Questions on a thioredoxin binder: what each swap does at the interface

The target is TrxA, a putative thioredoxin from Helicobacter: MQNITEKEYGQVTKEGLVVVEFGASWCPDCVRIEPIMQALSKEYEGKVKFYKVNFDDAESLKETLNIRRIPTLLFFKNGVEVGERLIEPGNRLVIENAIKALF
The binder is a 74-residue helical miniprotein, and the starting design reads: DRKEAARRAAEKFYELYKKEGRLSEEEARELIRFLKELGLKDRDDEYLFYRITYELYGLKAAVEAHDKVKDYFQ

Structure prediction before any mutation:
């Protein structure tokens, strides 16, 4: 999964099917889902773009988007945030179902 | 300041943790009491505590700290 800055957020979410994760390396819940996210990003390579934003380095963006807990996953279809955000998801089924809903 | 308070909390956590690599229920209550005495109570304090614990003692320690105190910060 590609790490991005808050400056890149608007560009990478503009087109296609996109998943953005807000997280941090010190966050135990983020670490728990990391293998799930890596596997899903590989399975959907070429179909869905996966990006990670560092919660500690995105102060303005997280305030604008009201990101208060991590990990938080946002889903975009052609520049529009769709579905419900996943706040602190803990299992593959929940995450993958949200990805499949993008199609 | 909040950073120094979180550092003291991380050090207190580790003194309890290092004996067995985990906290007993009683030790967790002792740590929570110490967090209260330091005035650490909101989401920013919680994340600062986890971050400093991770920096000082590594991920395994931070996971244990999280597991024992997350309900206090909720």
């Amino acid at each position: 999964m590609q790490n991005i800055t808050e400056k890149e957020y608007g560009q990478v979410t503009k087109e296609g099917l996109v998943v953005v994760e807000f997280g941090a390396s010190w966050c135990p819940d983020c670490v728990r889902i990391e293998p799930i996210m890596q596997a899903l990003s590989k399975e959907y390579e070429g179909k869905v773009k996966f990006y990670k934003v560092n919660f500690d380095d995105a102060e303005s963006l997280k305030e604008t988007l009201n990101i208060r807990r991590i990990p938080t996953l946002l889903f975009f279809k052609n520049g529009v945030e769709v579905g419900e955000r996943l706040i602190e998801p803990g299992n593959r089924l929940v995450i993958e179902n949200a990805i499949k809903a993008l199609f | 300041d909040r950073k120094e308070a979180a550092r003291r909390a991380a050090e207190k956590f580790y003194e309890l943790y290092k004996k067995e690599g985990r906290l007993s229920e009683e030790e967790a209550r002792e740590l929570i009491r110490f967090l209260k005495e330091l005035g650490l109570k909101d989401r920013d304090d919680e994340y600062l505590f986890y971050r400093i614990t991770y920096e000082l003692y590594g991920l395994k320690a931070a996971v244990e700290a999280h597991d024992k105190v997350k309900d206090y910060f909720q």

Thioredoxins carry a conserved WCxxC active-site motif, and here it runs from W26 to C30. The site lies around it. Loop residues S25, W26, C27, F55, D56, R69 and E88 sit beside the helical residues P28, D29, V31 and R32. The surface therefore mixes a greasy, partly aromatic patch with charges of both signs.

The binder meets it with its third and fourth helices. On helix 3 of the starting design, Y47, Y50, R51 and Y54 all lie against W26, and R51 also forms a salt bridge with D56. On helix 4, L59 rests on V31, while V63 and H66 rest on P28. Both the structures and the changes in binding described here are computed, not measured. Each variant is made from the best design so far, which at first is the starting design.

Y47F plus R51F: keep or toss, binding-wise? Binder Y47, on helix 3, touches W26, F55 and I70 and hydrogen-bonds to the backbone of I70. R51 lies on W26 and pairs with D56. Toss; binding is predicted to be far worse, and the starting design stays in place. The model finds no trustworthy placement for either phenylalanine. A likely reason is lost polarity, since phenylalanine can neither hydrogen-bond through its side chain nor pair with D56, but the two swaps can't be separated here.

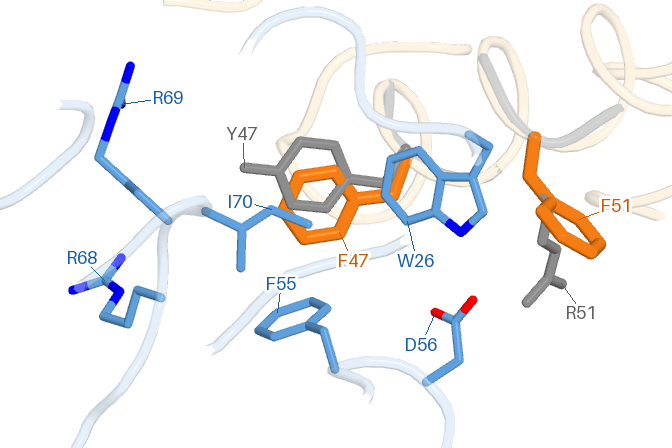
Close-up of Y47F and R51F laid onto the earlier design's pose, near W26, F55, D56 and I70, with old side chains gray, new ones orange and target residues blue. In every panel, a dashed line is a polar contact in that particular model; the text follows the consensus of the predictions, so the two can differ.

What's the likely effect of Y47F alone? The swap removes only the tyrosine's hydroxyl, the group that lets its side chain hydrogen-bond to the backbone of I70. Likely a large loss in binding, so the starting design is kept. Again the model offers no reliable pose for F47. As this is a single swap, the predicted loss belongs to it, and the missing hydroxyl is the natural suspect.

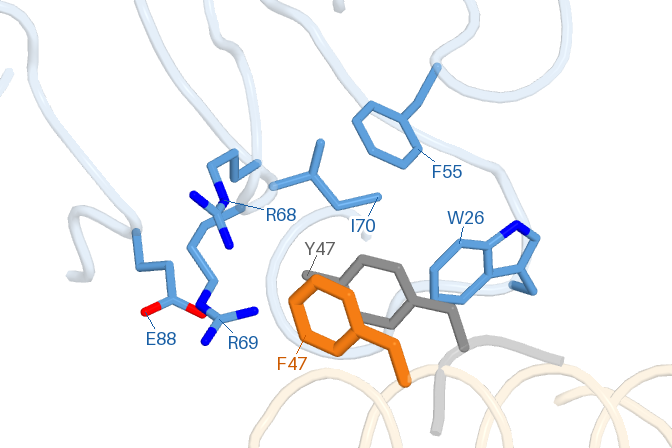
Close-up of Y47F, with W26, F55, R69, I70 and E88 of the target drawn.

Can the Y47D plus A62I variant out-bind the best design so far? Y47 has the contacts already described, and A62, on helix 4, makes only slight contact with P28. Yes, it is predicted to do so by a wide margin, and it becomes the best design so far. D47 still touches W26 and now forms a salt bridge with R69, while I62 reaches both W26 and P28. Binder R43 also comes to rest on R69, and Y50 moves from W26 to P28. Opposite charge at 47 and added greasy bulk at 62 both plausibly help, though their shares are unknown.

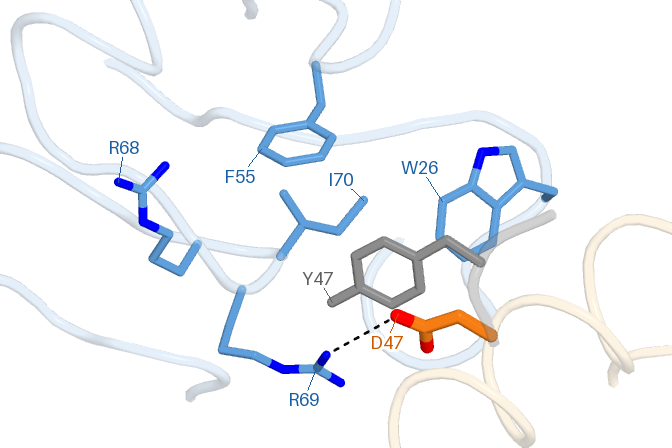
Close-up of Y47D, with W26, F55, R69 and I70 of the target drawn.

What happens to binding of the target when the binder carries Y54R and L59F? Y54, on helix 3, lies against S25 and W26; L59, on helix 4, lies against V31. Binding probably deteriorates, and by a large amount, so the D47/I62 design carries on. Neither new side chain gets a dependable pose. Arginine brings a charge to an aromatic contact and phenylalanine brings extra bulk beside V31; either could be to blame.

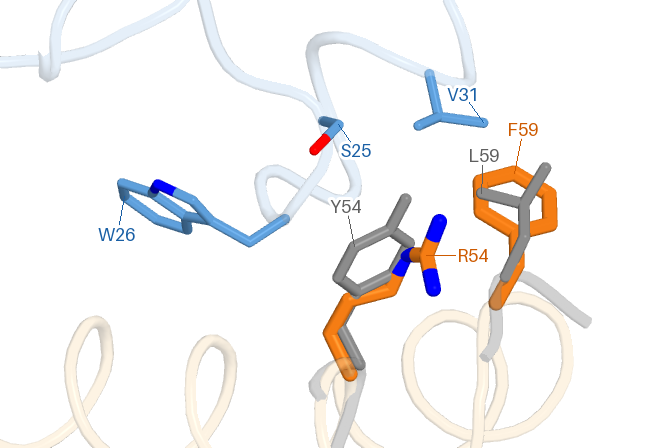
Close-up of Y54R and L59F, with S25, W26 and V31 of the target drawn.

What does V63M do to the binder's affinity for the target? In the current best, V63 on helix 4 has only a glancing contact with V31. The swap is predicted to raise it, a plain gain, and M63 is carried forward. Methionine now touches P28, V31 and R32, and D67 gains a salt bridge with R32. The longer, still greasy side chain probably fills space that valine leaves open.

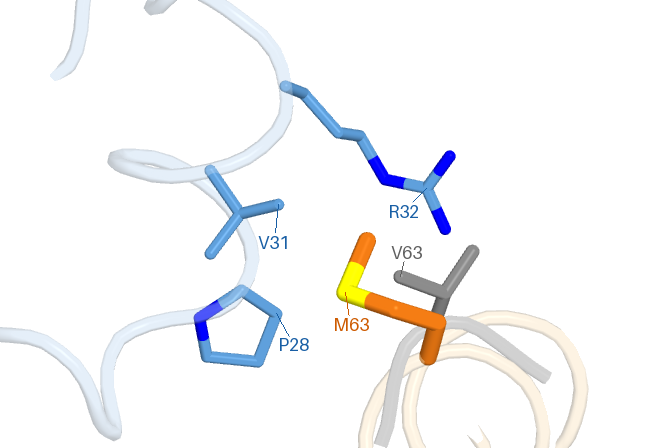
Close-up of V63M, with P28, V31 and R32 of the target drawn.

Following D44M plus M63K, how does the binder compare with the best design so far in its binding to the target? D44, on helix 3, only grazes R69, while M63 covers P28, V31 and R32. It is predicted to bind far worse, so neither swap is kept. M44 has no lasting contact, and K63 keeps just a faint one with V31. Also gone are the D47 salt bridge with R69, R43's contact with R69 and H66's hydrogen bond to R32. A positive lysine near R32 is a poor match, but losing the negative charge at 44 may matter too.

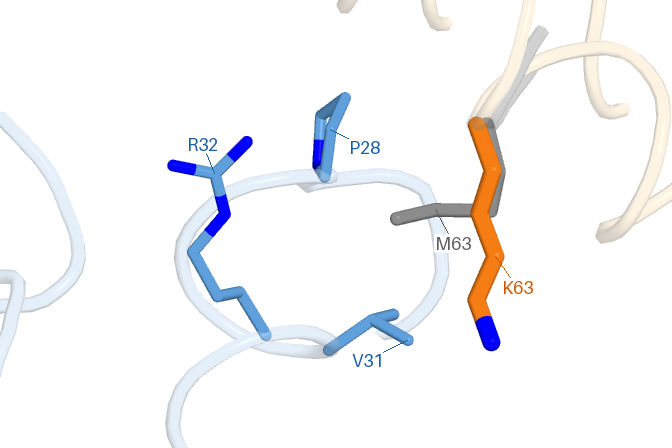
Close-up of M63K, with P28, V31 and R32 of the target drawn.

E27Q plus D47Y: keep or toss, binding-wise? E27, on helix 2, has no steady contact with the target; D47 touches W26 and pairs with R69. Toss; binding is predicted to worsen, and D47 stays. Q27 makes no contact either. Y47 regains I70, including the hydrogen bond to its backbone, and touches W26 and R69, yet I62 loses W26 and H66 loses R32. The likeliest cost is the charge pair with R69, though E27Q is not ruled out as a contributor.

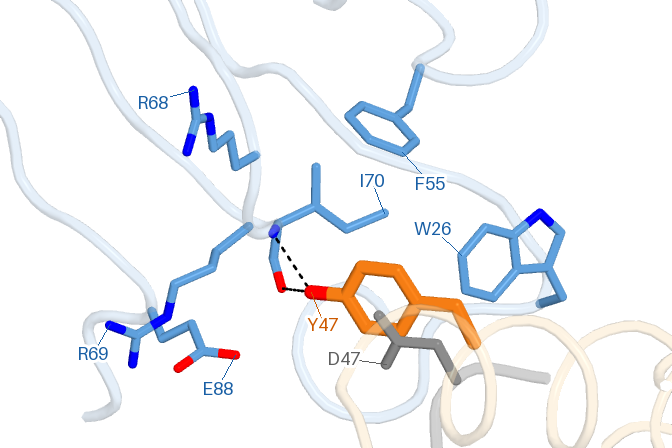
Close-up of D47Y, with W26, F55, R69, I70 and E88 of the target drawn.

What's the likely effect of K70R? K70, on helix 4, sits near R32, where two positive charges face each other. Likely no real change, so the best design so far remains as it was. R70 is in the same position, with its charge still close to R32. Swapping one positive side chain for another leaves the local chemistry much as it was.

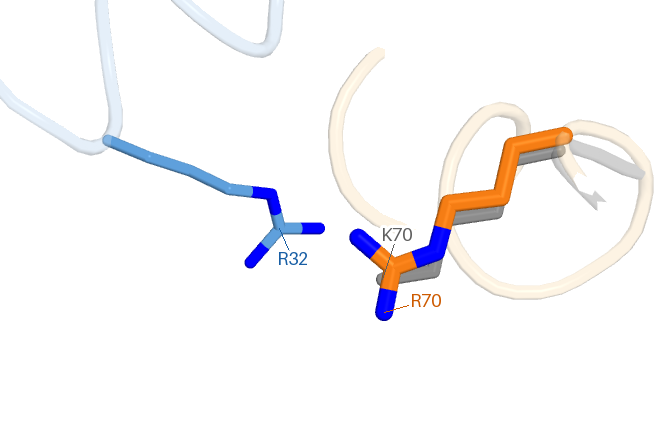
Close-up of K70R, with R32 of the target drawn.

Can the D47F plus Y54Q variant out-bind the best design so far? D47 touches W26 and pairs with R69, and Y54 lies on S25 and W26. No, it is predicted to fall far short, and both original residues remain. The model cannot place F47 or Q54 with confidence. The pair gives up a charge at 47 and an aromatic ring at 54, and either loss could explain the drop.

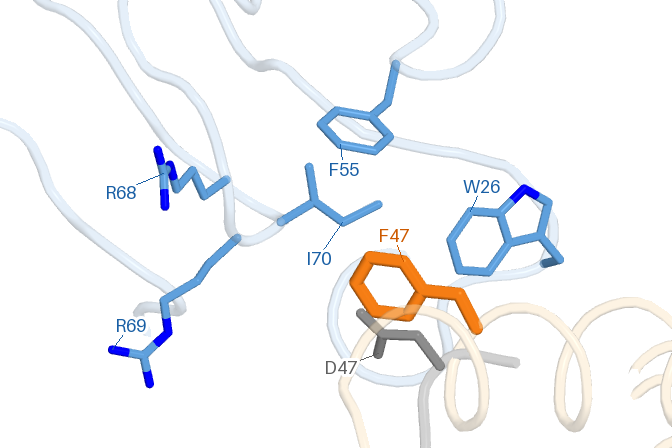
Close-up of D47F, with W26, F55, R69 and I70 of the target drawn.

What happens to binding of the target when the binder carries D44W and D67Q? D44 only brushes R69, while D67, on helix 4, forms a salt bridge with R32. Binding probably deteriorates sharply, and the swaps are dropped. Neither W44 nor Q67 holds a steady contact, and M63 and H66 both lose theirs with R32. Two negative charges near target arginines are gone, which may be the reason, but the bulky tryptophan could also disturb the fit.

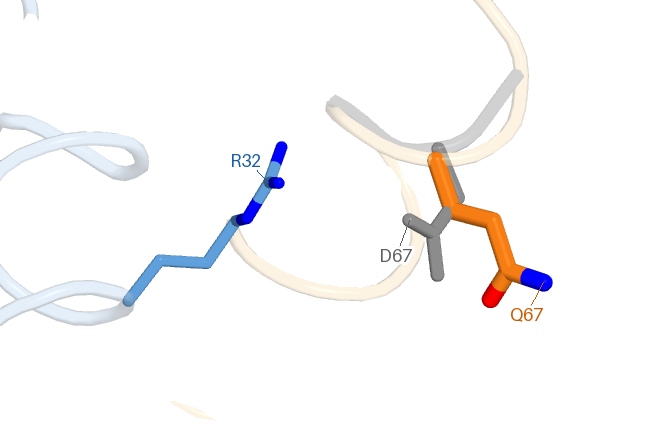
Close-up of D67Q, with R32 of the target drawn.

What does H66R plus D67S do to the binder's affinity for the target? H66, on helix 4, touches P28 and R32 and hydrogen-bonds to D29 and R32; D67 pairs with R32. Nothing meaningful; affinity is predicted to hold steady, and the best design so far is unchanged. S67 makes no steady contact, but R66 still touches P28 and R32 and gains a salt bridge with D29. That new charge pair may offset the lost one, even with R66 sitting close to the like-charged R32.

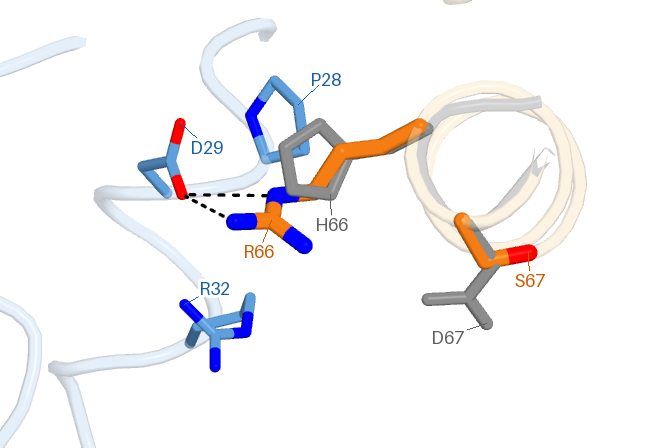
Close-up of H66R and D67S, with P28, D29 and R32 of the target drawn.

Following R51N plus L59S, how does the binder compare with the best design so far in its binding to the target? R51 lies on W26 and pairs with D56, and L59 lies on V31. It is predicted to bind worse, so R51 and L59 stay. N51 keeps W26 but not the salt bridge, and S59 hardly meets V31. H66 also loses its contact with R32. Lost charge at 51 and lost greasy surface at 59 both fit the result, and the variant doesn't separate them.

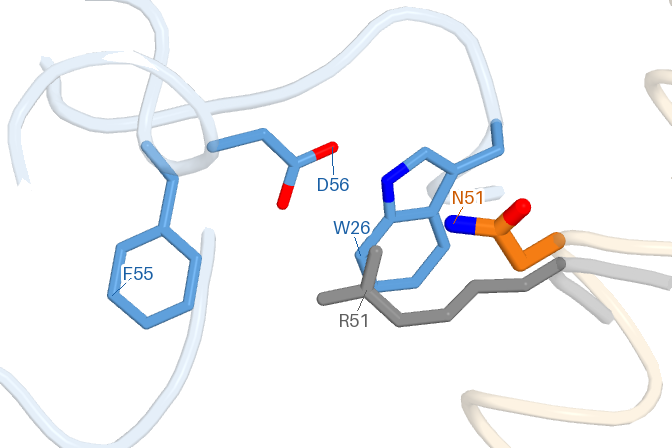
Close-up of R51N, with W26, F55 and D56 of the target drawn.

R43E plus M63R: keep or toss, binding-wise? R43, on helix 3, rests on R69 despite the like charge and forms a salt bridge with E88. M63 covers P28, V31 and R32. Toss; binding is predicted to be far worse, and the best design so far stands. No believable pose emerges for either new residue. E43 would set like charge against E88, and R63 would do the same against R32, so both are suspects.

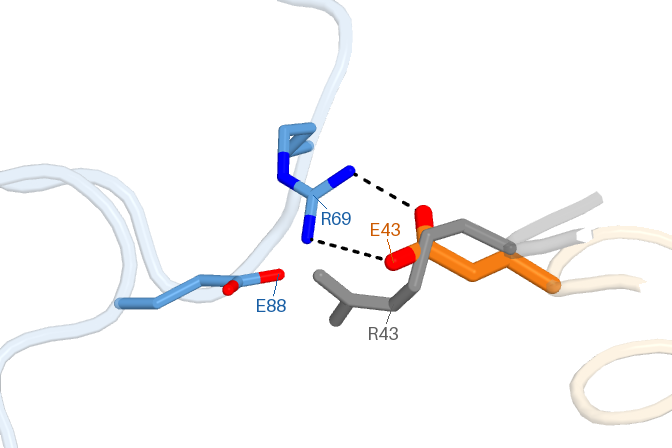
Close-up of R43E, with R69 and E88 of the target drawn.

What's the likely effect of L59V plus H66S? L59 lies on V31, while H66 touches P28 and R32 and hydrogen-bonds to D29 and R32. Likely a gain in binding, and both swaps are carried forward. V59 still rests on V31. S66 keeps P28 and a hydrogen bond to R32, and K70 now forms a salt bridge with D29. The smaller side chain at 66 may leave room for that pairing, though L59V could share in the gain.

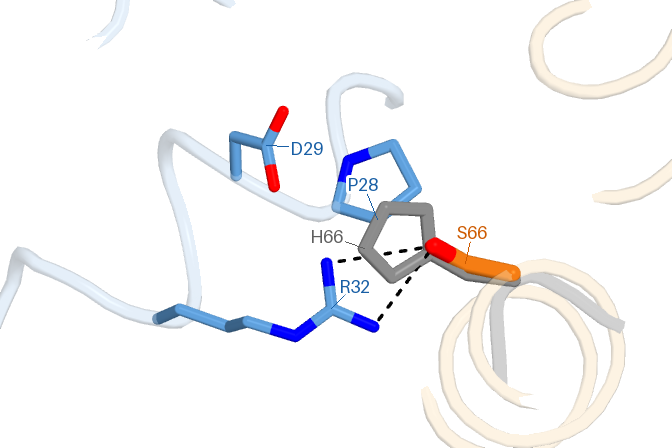
Close-up of H66S, with P28, D29 and R32 of the target drawn.

Can the R51W plus M63S variant out-bind the best design so far? R51 touches W26 and pairs with D56; M63 covers P28, V31 and R32. No, it is predicted to fall far short, and neither swap is kept. The model settles on no convincing pose for W51 or S63. Tryptophan lacks the charge to pair with D56, and serine is too small and polar to replace methionine's greasy contact. Which matters more is open.

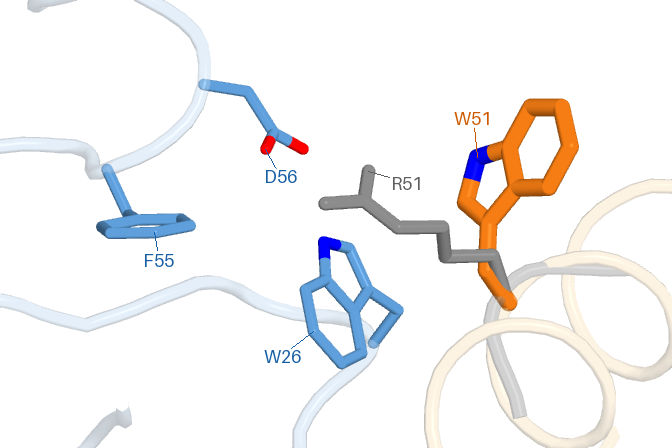
Close-up of R51W laid onto the earlier design's pose, with W26, F55 and D56 of the target drawn.

What happens to binding of the target when the binder carries M63E? M63 still spans P28, V31 and R32. Binding probably deteriorates, and by a large amount, so M63 stays. E63 has no reliable pose. Glutamate's charge is opposite to that of R32, yet this doesn't rescue the variant, which suggests that the greasy contact with P28 and V31 counts for more.

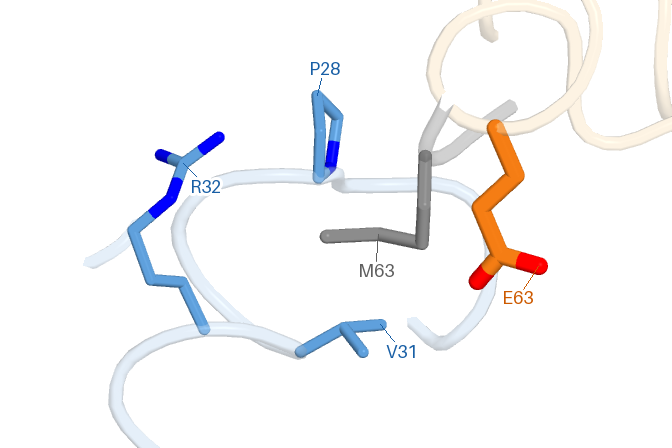
Close-up of M63E, with P28, V31 and R32 of the target drawn.

The best design overall is therefore the one that brought in L59V and H66S, on top of Y47D, A62I and V63M. It is predicted to bind far better than the starting design, and its modelled interface is confident: DRKEAARRAAEKFYELYKKEGRLSEEEARELIRFLKELGLKDRDDEDLFYRITYELYGVKAIMEASDKVKDYFQ

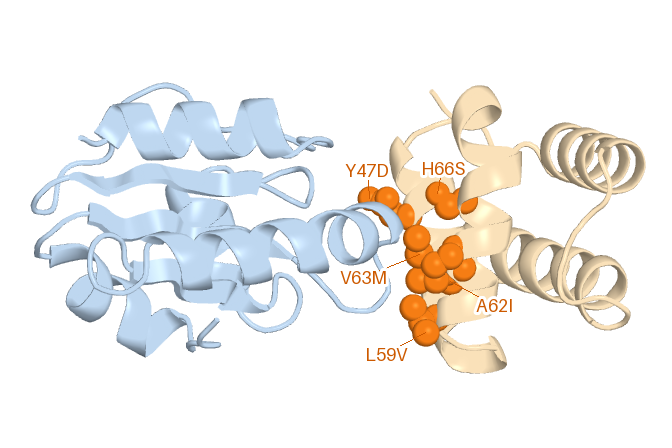
The whole final complex, with the target pale blue, the binder pale orange and the side chains that differ from the start shown as orange spheres.

What does this target want from a binder? The predictions favor a greasy centre framed by matched charges. Position 63 teaches most clearly: methionine, long and uncharged, is favored over valine, and glutamate alone is strongly disfavored. Lysine, arginine and serine also fare badly there, though each came with another swap. Nearby, isoleucine at 62 covers W26 and P28, and a modest greasy residue at 59, leucine or valine, suits V31.

On helix 3, aspartate is the favored residue at 47 in the improved design. Phenylalanine fails there, and tyrosine's return is predicted to cost binding. The reason is less sure, because D47's salt bridge with R69 is absent from the final model, where only its contact with W26 remains. Keeping R51 near W26 and D56, Y54 against S25 and W26, and R43 beside E88 is the safer course, although every swap at these positions was paired with another.

Along the outer edge of helix 4, small polar serine at 66 goes with the best prediction, while D67 pairs with R32 and K70 with D29. This edge seems more forgiving, since arginine for lysine at 70 changes little and one charge pair may stand in for another. What to avoid is a charge in the greasy centre, a lost partner for D56 or E88, and the assumption that more aromatic surface near W26 must help.